# Antibody substitutions at the surface of a phage DNA packaging protein

The surface that this antibody Fv covers on the phage DNA packaging protein is built from helices and the loops that follow them. It offers exposed backbone, a hydrophobic patch and a scattering of charged side chains.

Target sequence: MSILDGVKAYLRVDGNQEDEVIRTLIDTAKTFILQGTGVEVKETDAQSILCMHMIVGYWYENRNAVGQGAELPFTITAQLLQLETRGE

Starting Fv: VH: QVQLVQSGAEVKKPGSSVKVSCKASGGSFSDHGYHWVRQAPGQGLEWMGGIILSFDSIDYNQRFKGRVTITADESTSTAYMELSSLRSEDTAVYYCARVMRKKTPLSPLAYWGQGTLVTVSS VL: DIVMTQTPLSLSVTPGQPASISCRSSQSLLRLFGRNSLHWYLQKPGQSPQLLIYFASRRFSGVPDRFSGSGSGTDFTLKISRVEAEDVGVYYCMQSLQLPLTFGQGTKLEIK

Predicted starting complex, target first:
């Protein structure tokens, strides 16, 4: 299952009509997570995938907030903090 | 206690390759990442690349233009760095170091090997 | 690549006196939750580098409390409150915000 397919399953999106928008959100979320936590999103890292799904889900429903870390819900920022500090 | 023991000093001719080993003890080898850092005589420190074993993730400094190959052998808890097409400018002490953070190369380097001198001369 | 600039490049200190080393980055090292991806190492003569300070201000295990780190963003300082003979060596800052990891040029500390 590709990252795109996994995100579409998370969003409950059928068909391919929104694939370009979703790919853009995935790329933006991966960059945001990397710059914010130092963690690269990887399919083999469930915590990173969860964070990416949560962010893409939020931005998918809130297009004006894309890329805006300050507008993320606390539940998402708590997960990002866990990702940044894991193993410490 | 974490300990990184590197292979011994080597003298190489230009154009050849060198492979330096770094044996880790005092922890789970597969749970950690290992970086390679070199230091030319009288010079500063230069990051070469690293491997994050839990991800099968390898990253290289592009300054080496594909001359560096980093591998690991989990059965012997040993990381390796191979530098090919050696030049006199590659004369340096080569260090392995274990990253502090998990599942990322973007980390402080908490534990260092003793270093391996590689001398490249005609 | 992030350029790390240390000042001074050489420092000669009377034992018992304080020392201060500056490290400046070409871009901010501050991450989302306020951690600075800046670390300090000491390389004593003939030895491997050893971690002193990580995330700008945290002392690594076994590092004496006379060593302290401060700063945020692009401007960082390592301080030694009272220099001892065992502190001789070259001090390096390193950023871990992005690859490639990059070091400052080093600051050589000597006892005068």

Every structure and outcome here is a computer model's prediction, and none has been tested by experiment. Binder residues are marked HC for heavy chain or LC for light chain, and are numbered sequentially along each chain rather than by an antibody scheme.

At the start, CDR-L1 lies across the helices, CDR-H3 reaches target G38 and R86, and CDR-H2 rests against target K42 and D45. Each candidate is made from, and compared with, the best design so far, called the reference.

## HC K102D, LC F33D and LC R35H

For HC K102D with LC F33D and LC R35H, the model expects binding to fall sharply. In the reference, LC F33 lies against target T77, L80 and L81, LC R35 forms a salt bridge with target E88, and HC K102 only grazes target R86.

The candidate cannot be placed reliably on the target. A carboxylate beside leucines and the loss of a charge pair are both plausible costs, although their effects cannot be separated. The starting design remains the reference.

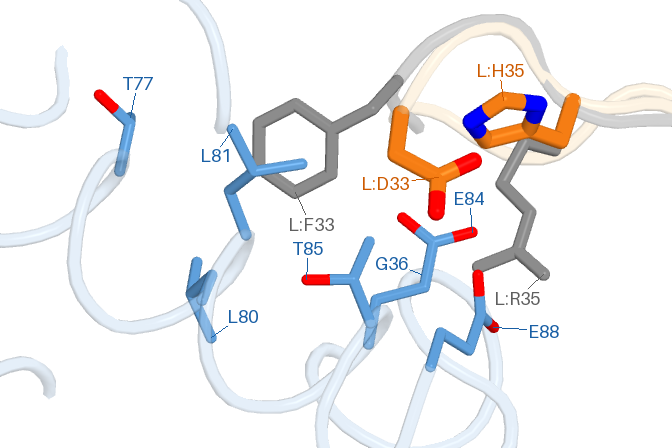
LC F33D and LC R35H are overlaid on the reference pose near target L80, L81 and E88, with old side chains gray, new ones orange and target residues blue. Only one of the repeated predictions is pictured each time, with dashes for its possible hydrogen bonds; the text goes by what most predictions agree on, which may be fewer bonds.

## HC R101N

The predicted outcome of HC R101N for engagement of the target is an improvement. This CDR-H3 arginine hydrogen-bonds to the backbone of target T37 and E84, whereas the asparagine rests against target G87. Its neighbours also engage that glycine, HC K102 through a bond between backbones and HC K103 through packing.

Some contacts elsewhere lapse, but so does the close approach between the positive charges of HC K103 and target R86. Removing the long cationic side chain may let the loop settle more comfortably. This candidate becomes the reference.

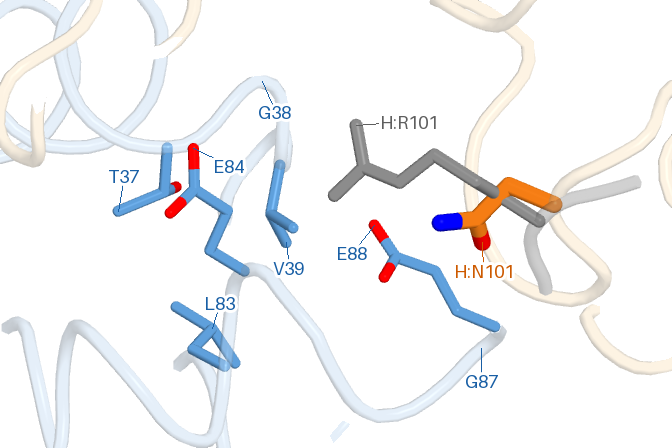
HC R101N is shown with target T37, E84 and G87.

## LC R31N

The prediction flags LC R31N for a possible large loss of affinity. In the new reference, this CDR-L1 arginine lies over target G36 and T37, hydrogen-bonds to the T37 backbone and forms a salt bridge with target E84.

No dependable pose emerges with asparagine. It can donate hydrogen bonds, but it has no charge and is probably too short to span the same site. The reference keeps its arginine.

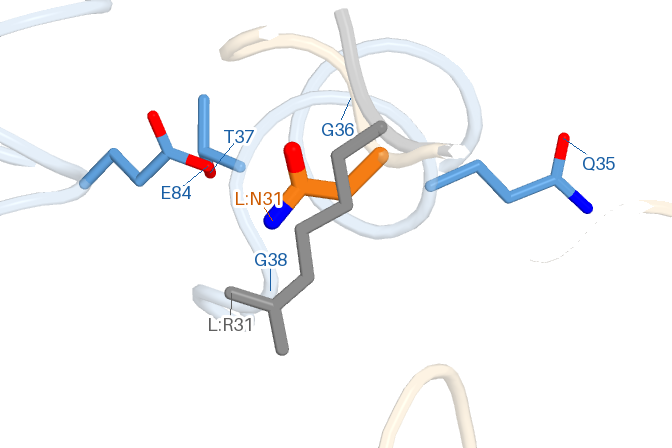
LC R31N is overlaid on the reference pose beside target G36, T37 and E84.

## HC F55E, LC R31E and LC R35Y

For HC F55E, LC R31E and LC R35Y together, the model expects binding to fall steeply. In the reference, HC F55 touches target D45 and R86, while LC R31 and LC R35 pair with target E84 and E88, respectively.

The new contacts are uncertain, but the candidate removes both arginines and introduces glutamates where target D45 and E84 would lie. Poor charge matching is a reasonable inference, and the reference is unchanged.

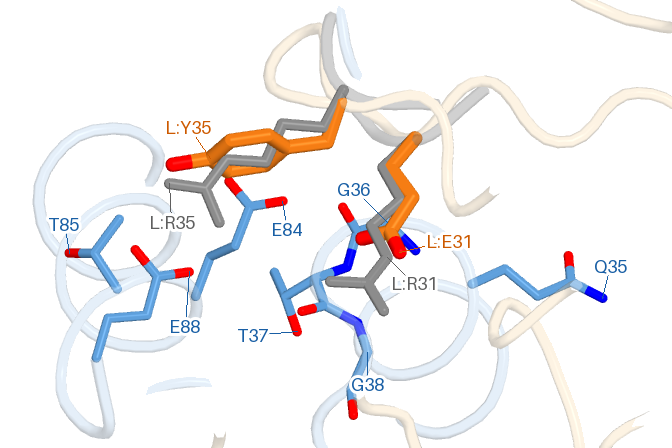
LC R35Y and LC R31E are overlaid on the reference pose near target T37, E84 and E88.

## HC K103Q and HC L106H

The computed outcome of HC K103Q with HC L106H is a large loss of engagement. Within the reference CDR-H3, HC K103 lies along target R86 and G87, and HC L106 covers target L34 and G38.

The model finds no convincing placement for the candidate. A polar ring may be a poor replacement for leucine against nonpolar atoms, though the glutamine could also contribute. Neither substitution is kept.

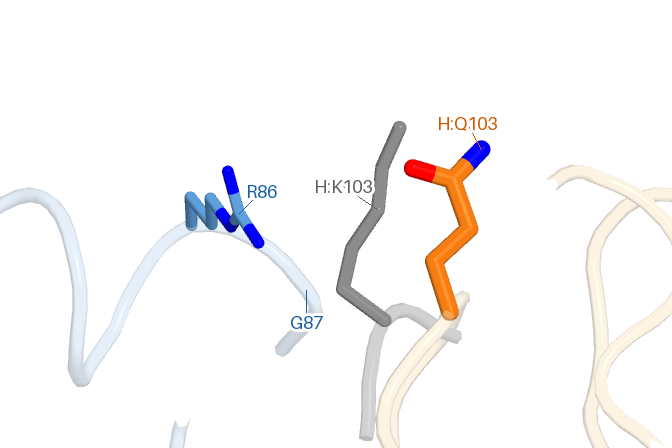
HC K103Q is overlaid on the reference pose next to target R86 and G87.

## LC R31Q

LC R31Q draws a flag for a large predicted drop in affinity. Glutamine reaches farther than asparagine and could in principle bond to the backbone of target T37, but it cannot reproduce the salt bridge with target E84.

The pose is again unresolved, suggesting that a longer neutral donor is not enough. The reference stands.

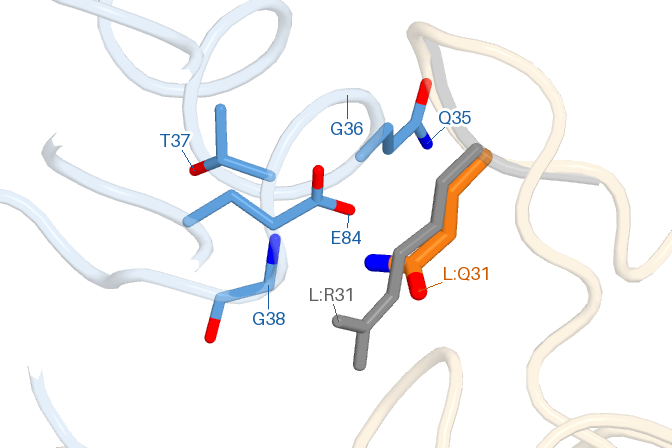
LC R31Q is overlaid on the reference pose beside target G36, T37 and E84.

## LC R31T

For LC R31T, the model expects binding to fall a long way. Threonine is short, branched and neutral, so it is unlikely to connect target T37 and E84 as arginine does.

No trustworthy pose is available to confirm this. Taken with the amide substitutions, however, the result suggests that the site favors arginine's combination of reach, charge and hydrogen bonding. LC R31 stays.

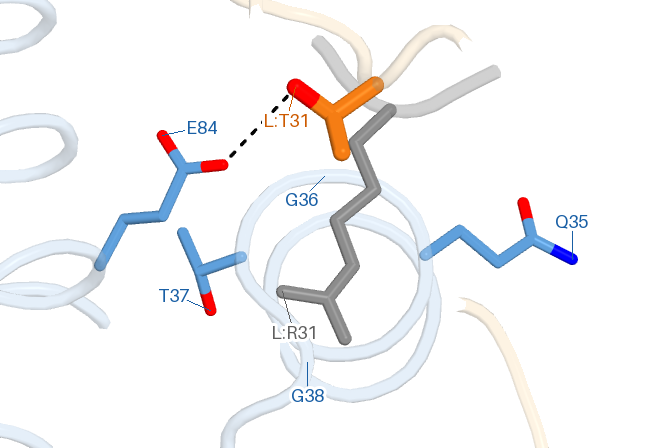
LC R31T is shown with target G36, T37 and E84.

## HC F55Y, HC N101E and LC L32W

The modelled outcome of HC F55Y, HC N101E and LC L32W is a severe loss of engagement. In the reference, LC L32 fits against target F32 and G36, and its backbone bonds to that of the glycine. HC F55 meets target D45 and R86, and HC N101 meets target G87.

Tryptophan might crowd the close backbone approach in CDR-L1. With three loops altered and no reliable pose, though, no single substitution can be blamed. The candidate is set aside.

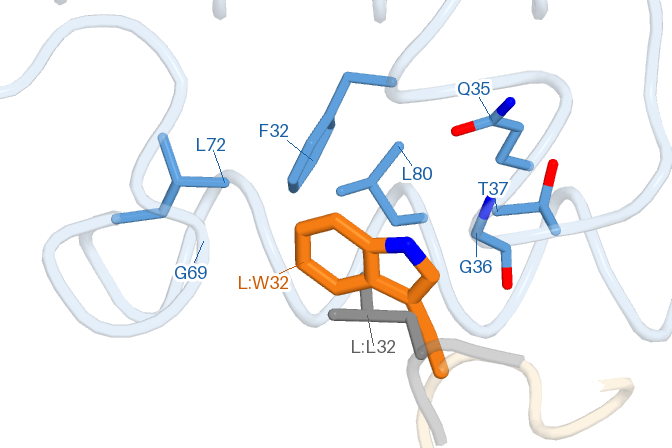
LC L32W is overlaid on the reference pose among target F32, G36 and L80.

## HC S57T, HC K103E and LC F33T

The prediction flags HC S57T, HC K103E and LC F33T for a possible affinity loss. HC S57 hydrogen-bonds to target K42, which the threonine only brushes. HC E103 gains a salt bridge with target R86. LC T33 still touches target L80 and L81, gives up target T77 and adds a hydrogen bond to target E84.

The new polar contacts apparently fail to repay what is lost, perhaps the aromatic cover over the leucines or the hold on target K42. The reference is retained.

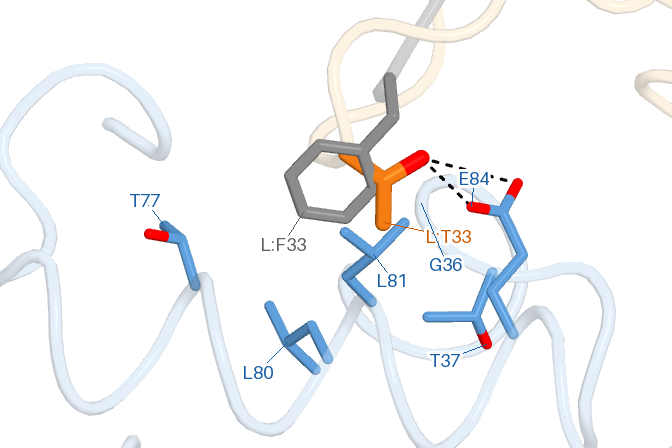
LC F33T is shown with target T77, L80, L81 and E84.

## LC L32F and LC F33H

For LC L32F with LC F33H, the model expects binding to fall. The new LC F32 extends its packing to target T37 and L80 but loses the backbone bond to target G36. LC H33 stays on target L80 and L81 without reaching T77, and the bond from HC S57 to target K42 also disappears.

Broader contact at LC position 32 may not compensate for a lost backbone bond and a more polar ring next door. Neither substitution carries forward.

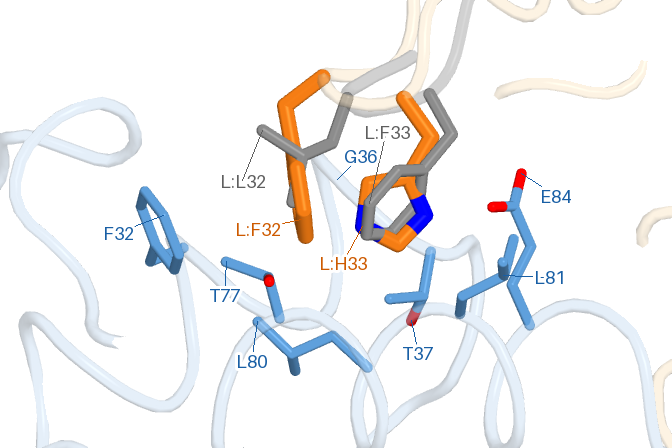
LC L32F and LC F33H are shown with target F32, G36, T77, L80 and L81.

## HC F55L and LC L97H

The predicted outcome of HC F55L with LC L97H is a large improvement in engagement. HC L55 keeps the phenylalanine's contact with target D45, leaves target R86 and bonds through its own backbone to target T44. In CDR-L3, LC H97 settles against target Q35, which the leucine scarcely reaches. HC N101 also gains a hydrogen bond to the backbone of target E84.

A better fit in either loop could explain the result, since neither substitution is tested alone. Both enter the reference.

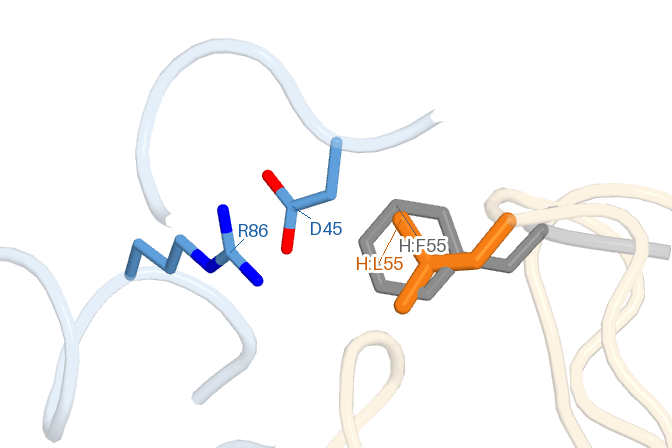
HC F55L is shown with target D45 and R86.

## HC L55I, HC S57G and HC D59M

HC L55I, HC S57G and HC D59M are flagged for a large computed loss of affinity. In the reference, CDR-H2 holds target K42 through a hydrogen bond from HC S57 and a salt bridge from HC D59. Neither glycine nor methionine can supply those side-chain interactions, and the branching of isoleucine might disturb the backbone bond to target T44.

The candidate has no secure pose, so these remain inferences. Any relief of repulsion between HC D59 and target E40 seems insufficient, and the reference stands.

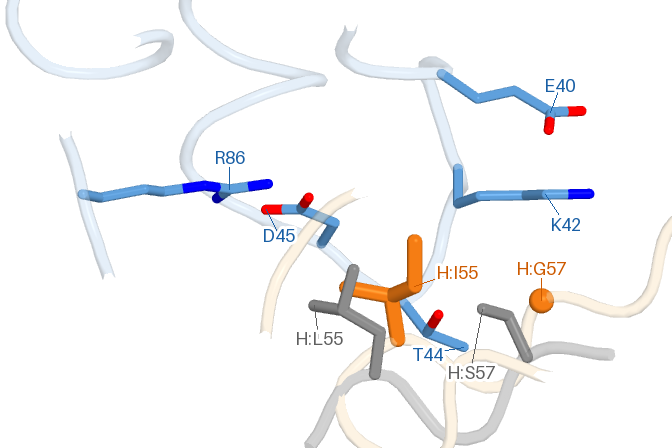
HC L55I and HC S57G are shown with target E40, K42, T44 and D45.

## HC N101Q, LC R31L and LC F33W

For HC N101Q, LC R31L and LC F33W, the model expects binding to fall sharply. Leucine cannot make the polar contacts of LC R31 with target T37 and E84. Tryptophan enlarges the ring facing target L80 and L81, and glutamine lengthens the amide that bonds to the target E84 backbone.

The candidate's placement is unresolved. Earlier single substitutions suggest that losing LC R31 could be enough, leaving the other effects unknown. None is kept.

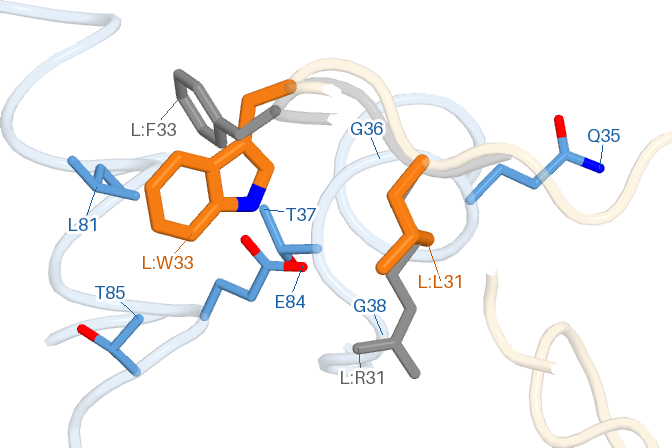
LC F33W and LC R31L are overlaid on the reference pose near target T37, L81 and E84.

## HC D59E, HC N101E and HC P105L

The computed outcome of HC D59E, HC N101E and HC P105L is improved engagement. HC E59 preserves both the salt bridge with target K42 and the proximity to target E40. HC E101 gives up the asparagine's contacts with target E84 and G87 and sits near the like charge of target E88. HC L105 just grazes target E40, where proline has no steady contact.

Elsewhere, LC Q98 gains a hydrogen bond to target Q35, while HC S57 loses its bond to target K42 and HC K103 leaves target G87. These contacts do not readily explain the gain. All three substitutions pass into the reference.

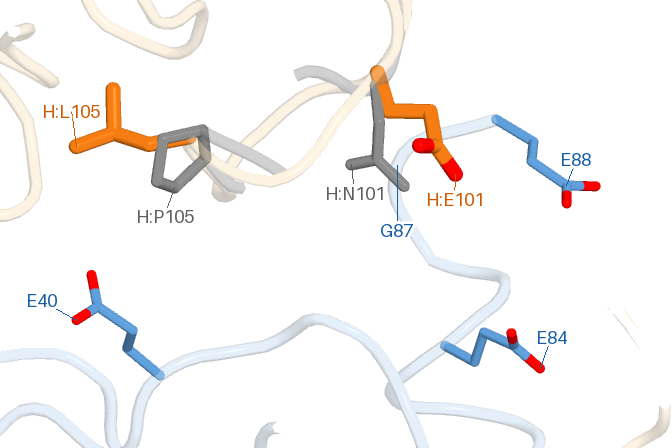
HC N101E and HC P105L are shown with target E40, E84, G87 and E88.

## LC L32V and LC R35E

The model flags LC L32V with LC R35E for a possible major loss of affinity. LC R35 lies against target E84 and pairs with target E88, so a glutamate there would face acidic neighbours. Valine also shortens the side chain that meets target F32 and G36.

Repulsion and poorer packing are both plausible, but no reliable pose distinguishes them. The reference is unchanged.

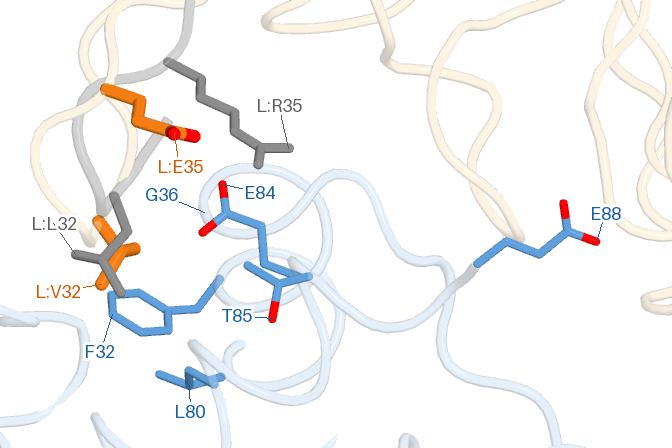
LC L32V and LC R35E are shown with target F32, G36, E84 and E88.

## HC S57D

For HC S57D, the model expects binding to hold about steady. The serine now makes only glancing contact with target E40 and K42. Aspartate forms a salt bridge with the lysine but also approaches the glutamate, and the bond from LC Q98 to target Q35 is lost.

The gain and the costs appear to cancel, as can happen when opposite charges sit side by side on a target. The reference keeps serine.

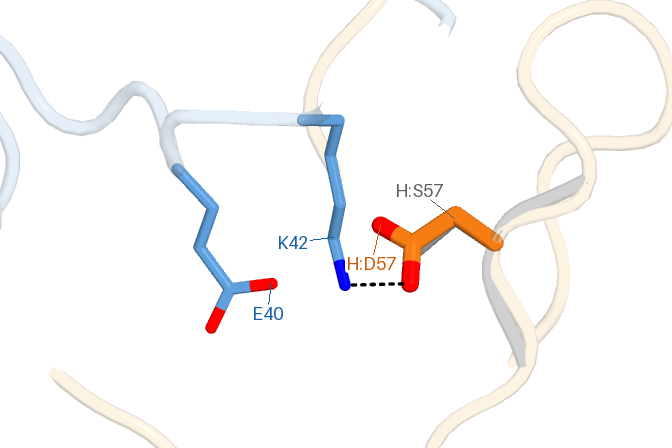
HC S57D is shown with target E40 and K42.

## HC E59D and HC K103F

The predicted outcome of HC E59D with HC K103F is a large loss of engagement. In the reference, HC E59 pairs with target K42. HC K103 lies against target R86 despite their like charges, and bonds to it through the lysine's backbone.

Aspartate at HC position 59 pairs with target K42 in earlier references, which makes the rigid phenylalanine the likelier difficulty. The surrounding sequence has changed, however, and the pose is too uncertain to settle the matter. Neither substitution is adopted.

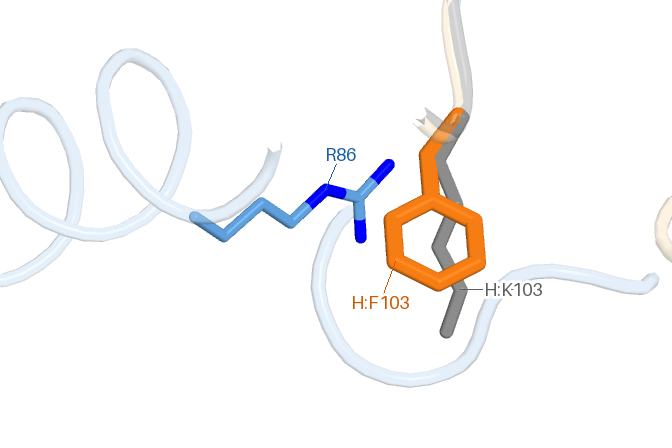
HC K103F is overlaid on the reference pose beside target R86.

## HC E59R, LC R35Q and LC L99Y

The prediction flags HC E59R, LC R35Q and LC L99Y for a possible affinity loss. HC R59 trades the salt bridge with target K42 for one with target E40, and LC Y99 turns a faint contact with that glutamate into a hydrogen bond. LC Q35, however, hardly reaches target E84 and E88, and LC R31 loses its polar bonds to target T37 and E84.

The loosening of CDR-L1 probably outweighs the gains around target E40. The reference stays in place.

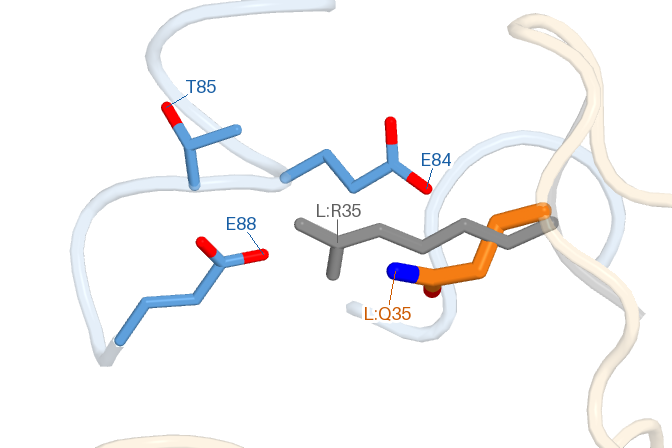
LC R35Q is shown with target E84, T85 and E88.

## The design with HC F55L, D59E, R101E and P105L, and LC L97H

The best design in the series carries these five substitutions, with HC position 101 reaching glutamate by way of asparagine. Its predicted binding ranks far above that of the start, and its interface is modelled with confidence.

Final Fv: VH: QVQLVQSGAEVKKPGSSVKVSCKASGGSFSDHGYHWVRQAPGQGLEWMGGIILSLDSIEYNQRFKGRVTITADESTSTAYMELSSLRSEDTAVYYCARVMEKKTLLSPLAYWGQGTLVTVSS VL: DIVMTQTPLSLSVTPGQPASISCRSSQSLLRLFGRNSLHWYLQKPGQSPQLLIYFASRRFSGVPDRFSGSGSGTDFTLKISRVEAEDVGVYYCMQSHQLPLTFGQGTKLEIK

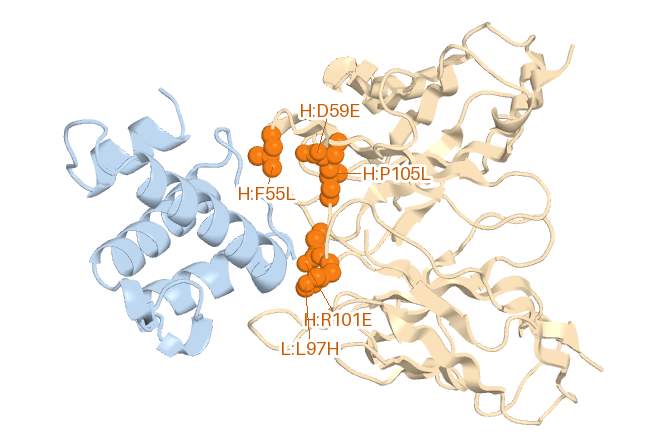
The whole final complex shows the target in pale blue and the binder in pale orange, with side chains that differ from the start as orange spheres.

## What the predictions favor at this surface

The predictions favor keeping CDR-L1 intact. The firmest case is arginine at LC 31, linking the target T37 backbone to target E84, since each single replacement causes a large predicted loss. Combined substitutions also point to leucine at LC 32 against target F32 and G36, phenylalanine at LC 33 over target T77, L80 and L81, and arginine at LC 35 opposite target E88.

In CDR-H2, the favored arrangement has leucine at HC 55 beside target T44 and D45, and an acidic residue at HC 59 facing target K42. In CDR-L3, LC H97 and LC Q98 offer polar side chains to target Q35, although the histidine's benefit cannot be separated from that of HC L55. CDR-H3 fares better with asparagine than arginine at HC 101 and accepts glutamate in the final combination. It retains HC K102 and K103 along target G87 and R86, with HC T104 and L106 at target G38.

The predictions argue against neutralizing or reversing the charges at LC 31 and LC 35 and, less directly, against resizing LC L32, making LC F33 polar or placing an aromatic ring at HC 103. An added salt bridge offers little expected benefit when it brings like charges together or comes at the expense of the CDR-L1 contacts.